Student: The target is the RyR domain-containing protein from Adlercreutzia.

Target sequence: MLPFSYSCAAFTASEVECLAILEHRRWLRERQHAGWRYGVMKDVATKRSPYLVPWEELPDRAKEWNRSAVRSIPSLLASVNLAVVK

Starting binder: VSEAEREFAAILEMLSAAGFAVLLVAGRGDDGRPVRQRLDAETVRVSSGVFSRRLARALRRAKRRLDRRR

The two are predicted to dock like this:
Amino acid sequence: MLPFSYSCAAFTASEVECLAILEHRRWLRERQHAGWRYGVMKDVATKRSPYLVPWEELPDRAKEWNRSAVRSIPSLLASVNLAVVK
Amino acid sequence: VSEAEREFAAILEMLSAAGFAVLLVAGRGDDGRPVRQRLDAETVRVSSGVFSRRLARALRRAKRRLDRRR
């Protein structure tokens, strides 16, 4: 119980999961707005991706891409004097 | 508004939705302690100390790498 702020050097596992889901949803909205649709194989020319699916349908390695990106946020921001706090 | 600024605002919004905030540690005050300033996505347009070329490059690189996979 901190009086003003609490600095986060790294996210907990449950925080990583939450942020990874949010990042995937943000990406879905961005892609759909840009005209991308689901396709069995990725094809930039026809704007198709096999990852334009709900989080629950993502294969584990694709979920891990999002988790890895989220895990890098605190150190990336710290390198430019920005701190993540709760 | 540059592409890097839009990416940063998106990160701030995502963190805010998960209950996090971001503070700029803006050097030290007269007492030697770090000066901190809270940022939010609506005010991504903040002091020049927030948007270094290093931050912009790092954000673009991370996004491009992830987008290439998906």

Tutor: Every structure and outcome here is a model's prediction, untested by experiment.

Student: The first variant makes binder substitutions F20V and R69M. Loop residue F20 touches target C8, F11, E15, V84 and K86; R69 touches target W65.

Tutor: By the model, it is far less likely to bind, so the start remains the incumbent. M69 keeps its partner, but V20 retains only target F11 and E15. Lost packing may be responsible, though neither substitution is isolated.

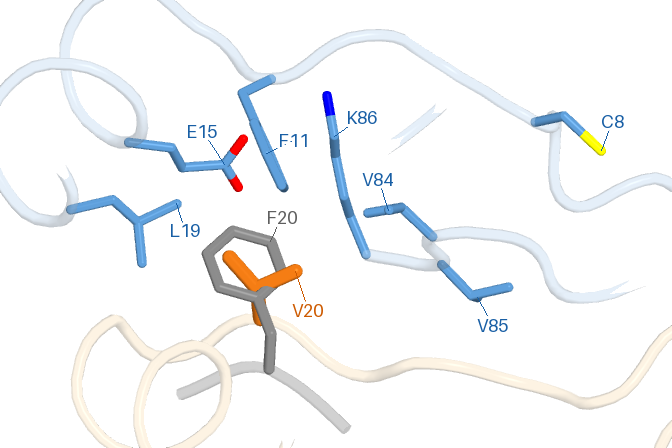
F20V is shown with the old side chain gray, the new orange, and target residues including F11, E15 and V84 blue. Each close-up shows one of several predicted models, with close polar atoms joined by dashes; the text follows the consensus of the predictions, so the two can differ.

Student: What about A18I, in helix 1 against target L19?

Tutor: Binding is predicted to be more likely, making this the incumbent. I18 reaches target E15 as well as L19, probably filling space alanine leaves empty.

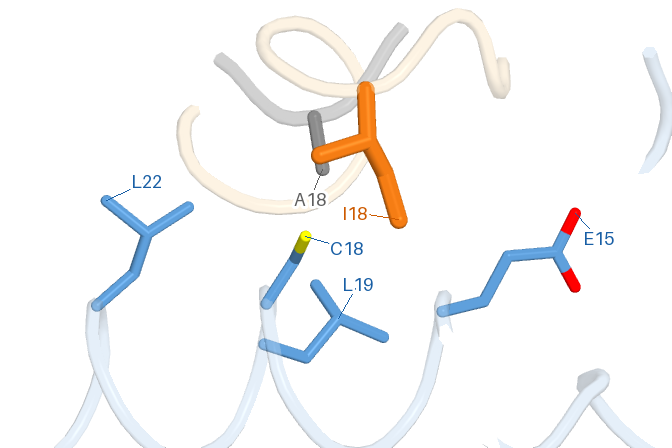
A18I appears beside target E15 and L19.

Student: And A21M with R69W? In strand 1, A21 forms a backbone hydrogen bond with target V85; R69 lies against target W65.

Tutor: The model finds this less likely to bind. Both contacts persist, and M21 adds packing against target V85, so the contacts offer no clear explanation.

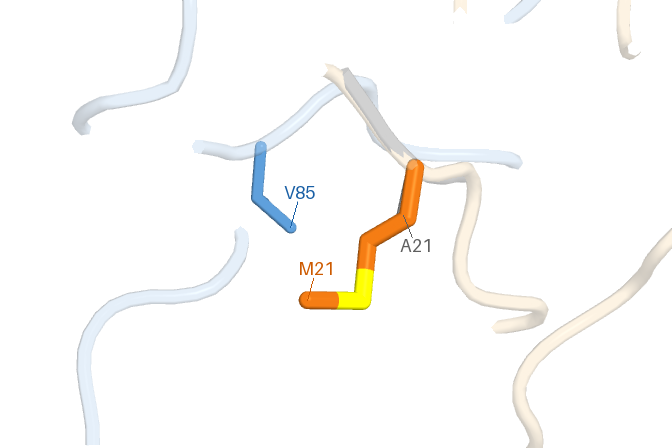
A21M is drawn with target V85.

Student: M14D with L24A? M14 in helix 1 touches target L22 and E23; L24 in strand 1 touches target L82.

Tutor: The predicted likelihood of binding is about unchanged, and the incumbent stays. D14 trades target E23 for a salt bridge with target R26, while A24 makes little contact. Gains and losses may cancel.

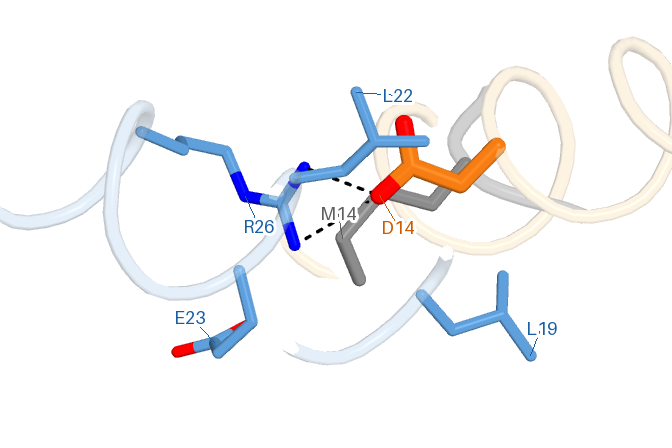
M14D sits among target L22, E23 and R26.

Student: What of F20V alone? F20 now touches target F11, E15, V84, V85 and K86.

Tutor: That is less likely to bind, by the model. Valine holds only target V84 and seems too small to span this patch.

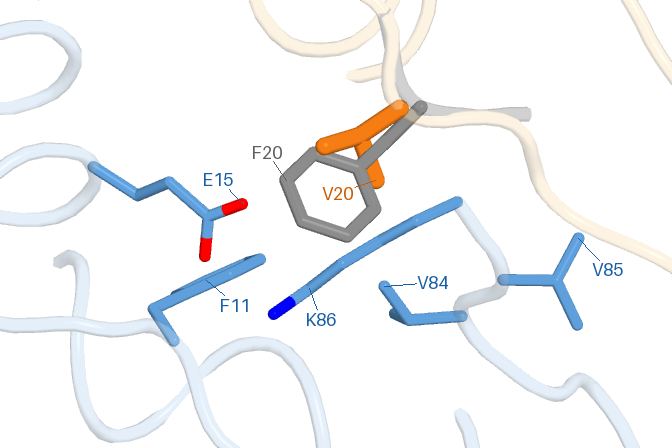
F20V is shown with target F11, E15 and V84.

Student: R54Q? This helix 3 arginine hydrogen-bonds to the backbone of target S79 and rests against target V80.

Tutor: The model rates it about as likely to bind, so it is not kept. Q54 merely grazes target V80, suggesting the arginine's contacts contribute little.

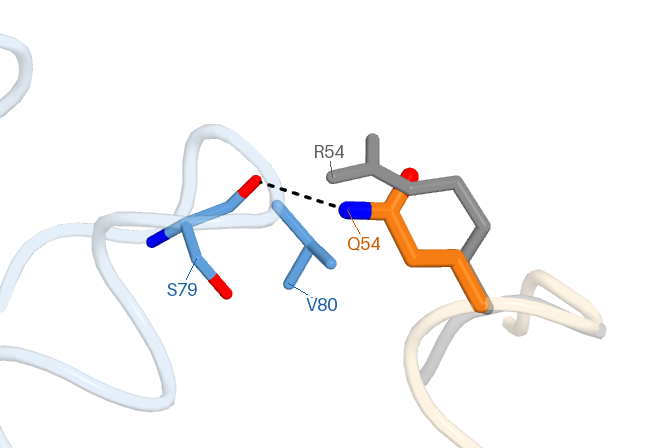
R54Q appears near target S79 and V80.

Student: E7Y with F20W? In helix 1, E7 forms a salt bridge with target R26 but lies near the like-charged target E30. F20 covers the patch around target F11.

Tutor: This pair is more likely to bind in the model and becomes the incumbent. Y7 lies against target R26, presumably easing repulsion. W20 adds target A9 and a hydrogen bond to target E15, which phenylalanine's ring cannot donate. Either substitution could supply the gain.

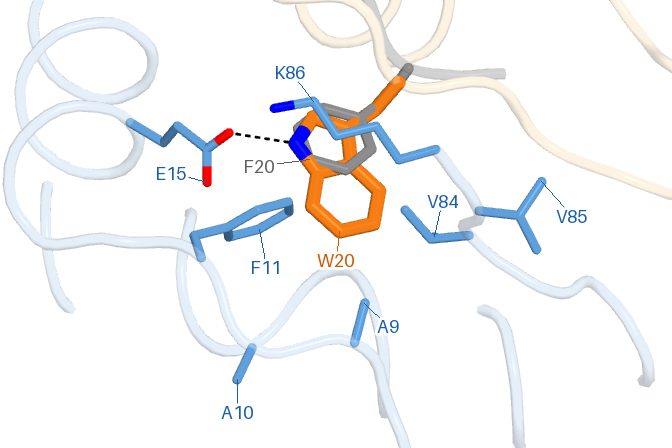
F20W is drawn with target A9, F11 and E15.

Student: D67K with R69I, in helix 3? D67 sits near the like-charged target E30, and R69 touches target W65.

Tutor: Predicted binding becomes less likely. I69 keeps its partner, but K67 approaches target R31, perhaps exchanging one repulsion for another. Binder L66 and R68 also lose contacts.

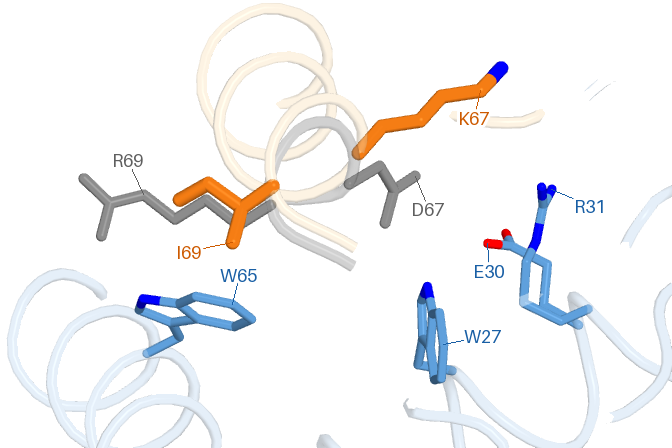
D67K and R69I appear with target E30, R31 and W65.

Student: How does F8I fare? F8, in helix 1, meets target L77 and L82.

Tutor: It is less likely to bind, according to the model. Isoleucine only brushes target L77, probably lacking the reach to bridge both leucines.

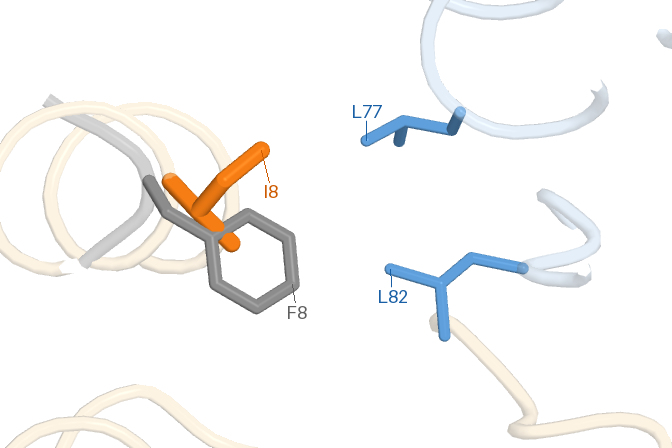
F8I is shown beside target L77 and L82.

Student: L24F with R54P? L24 touches target L82, and R54 contacts target S79 and V80.

Tutor: The model sees about the same chance of binding, leaving the incumbent in place. F24 keeps its partner, while P54 scarcely reaches target V80. Again, the arginine looks dispensable.

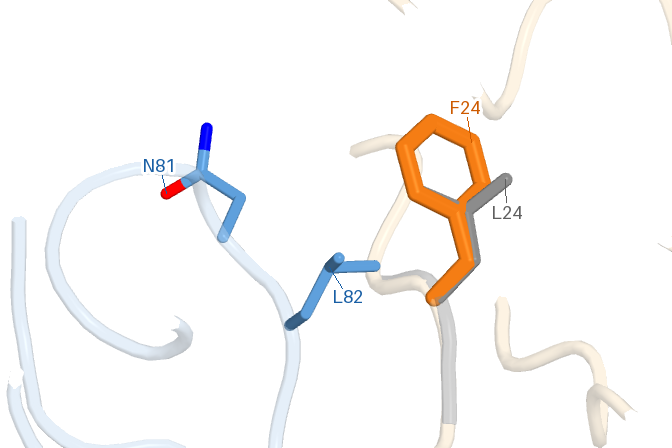
L24F lies near target N81 and L82.

Student: L24Y with A58Y? L24 meets target L82; A58, in helix 3, meets target L76.

Tutor: Binding is more likely by the model, and both substitutions enter the incumbent. Y24 makes little contact, whereas Y58 spans target L76 and V80. Broader hydrophobic coverage may help, though Y58's contribution is not isolated.

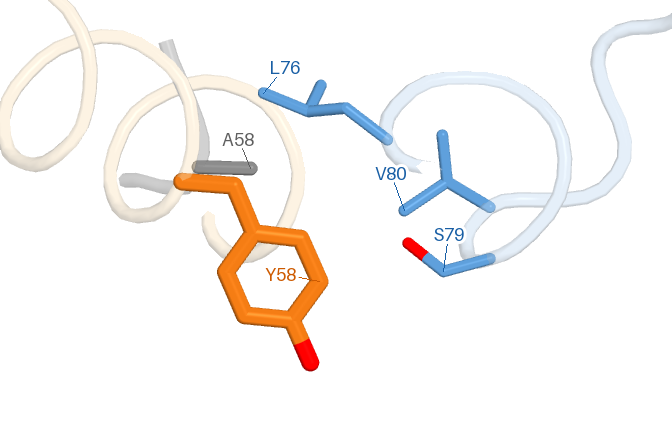
A58Y is drawn with target L76, S79 and V80.

Student: And Y7V, where tyrosine rests against target R26?

Tutor: The model makes it far less likely to bind. V7 has no consistent target contact. Both residues are neutral, so the ring's packing appears to matter beyond simply removing a charge.

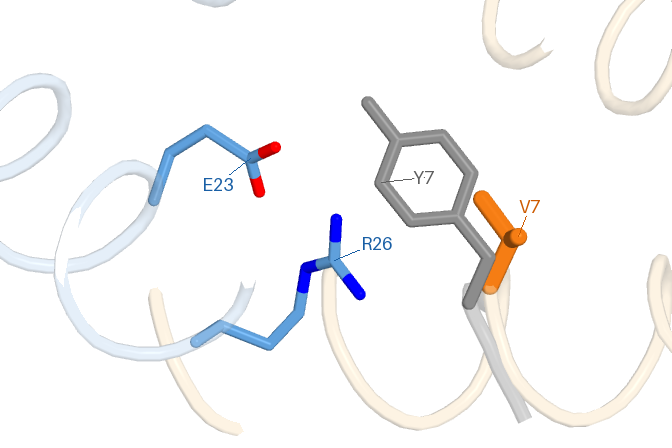
Y7V appears with target E23 and R26.

Student: M14D with W20P? M14 touches target L22 and E23; W20 covers the target's F11 patch and hydrogen-bonds to its E15.

Tutor: This is predicted to be far less likely to bind. D14 again pairs with target R26, but P20 only skims target K86. Since M14D appears in an earlier neutral pair, losing tryptophan is the likelier cause.

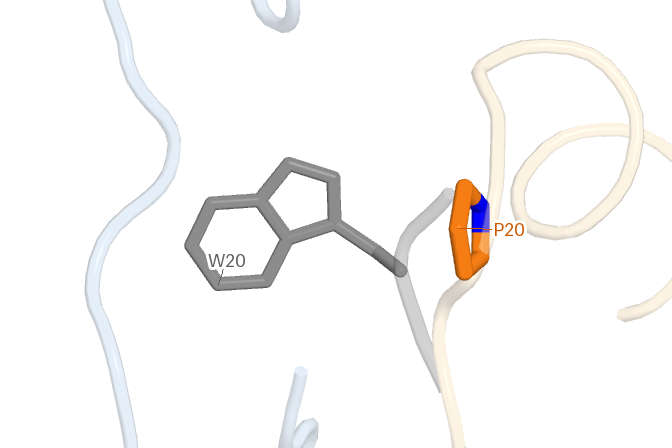
W20P is shown with the old binder laid onto the new pose.

Student: I11W with G19L? I11, in helix 1, touches target I73; loop residue G19 grazes target K86.

Tutor: Binding becomes far less likely by the model, which cannot place the binder reliably. Tryptophan might crowd the interface, or the loop might need glycine's flexibility, but there are no dependable contacts to judge from.

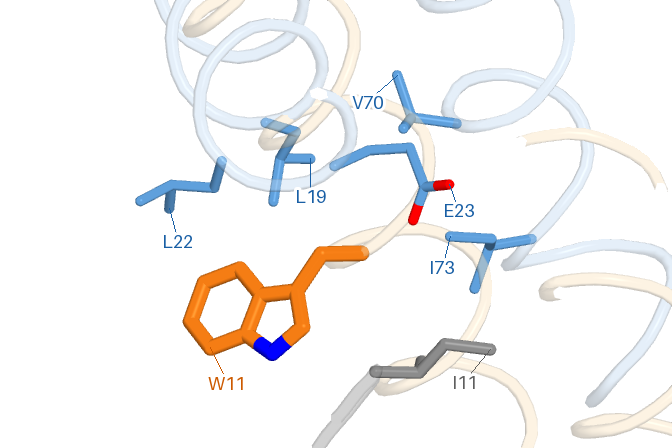
I11W is overlaid on the earlier design's pose, near target L22, V70 and I73.

Student: W20F with A21S? W20 covers the patch including target A9 and E15; A21 pairs with the backbone of target V85.

Tutor: By the model, this variant is less likely to bind. S21 preserves the backbone bond, but F20 loses target A9 and the hydrogen bond to target E15, which plausibly explains the drop.

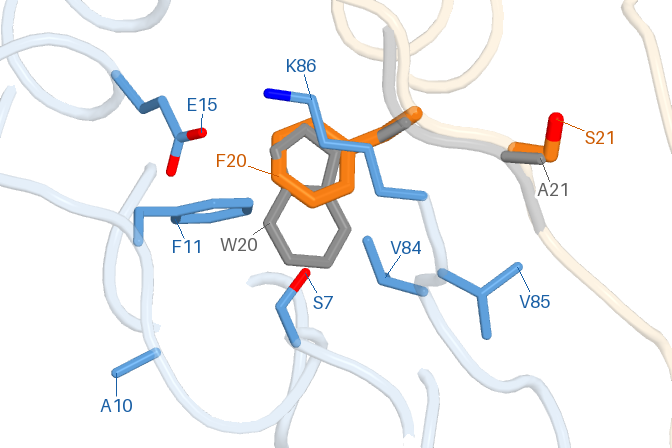
W20F and A21S appear with target F11, E15 and V85.

Student: G19Q with R70N? G19 grazes target K86. The binder's terminal R70 forms a salt bridge with target E23, touches target W27, and hydrogen-bonds to target S49 and N66.

Tutor: The model judges it far less likely to bind and finds no trustworthy placement. Losing arginine's network could explain this, as could replacing glycine.

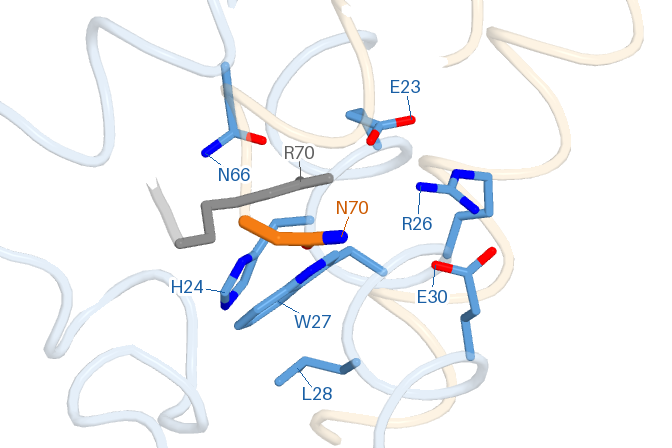
R70N is overlaid on the earlier design's pose, near target E23, W27 and N66.

Student: Which design is best overall?

Tutor: The incumbent carrying E7Y, A18I, F20W, L24Y and A58Y. By the model, it is far more likely to bind than the start, with a confidently predicted interface.

Final binder: VSEAERYFAAILEMLSAIGWAVLYVAGRGDDGRPVRQRLDAETVRVSSGVFSRRLARYLRRAKRRLDRRR

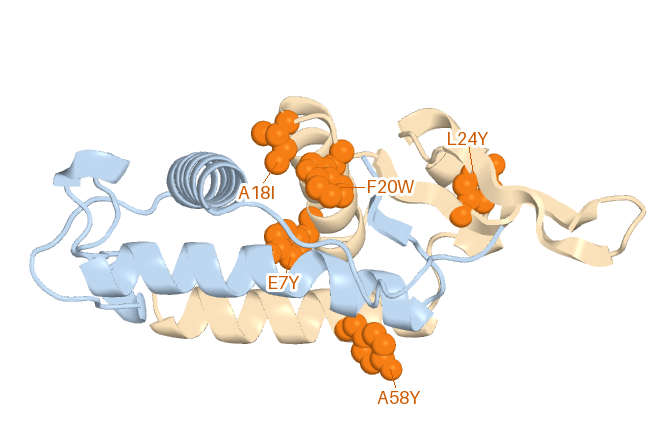
The final complex shows the target pale blue, the binder pale orange, and side chains differing from the start as orange spheres.

Student: So what does this target want from a binder?

Tutor: The predictions favor large side chains with good packing: tryptophan at binder position 20 for the target's F11 and E15 patch, tyrosine at 7 against target R26, phenylalanine at 8 across target L77 and L82, and isoleucine at 18 against target E15 and L19. Tyrosine at 58, over target L76 and V80, is favored in combination with L24Y.

The best design also retains backbone pairing from binder positions 21 and 23 to target V85 and A83, plus binder R70's polar network. Binder positions 24 and 54 seem tolerant.

The predictions argue against shrinking binder residues 7, 8 or 20. Bulk at 11 or 21, replacing G19, and altering 67, 69 or 70 also look risky, though that evidence comes only from paired substitutions.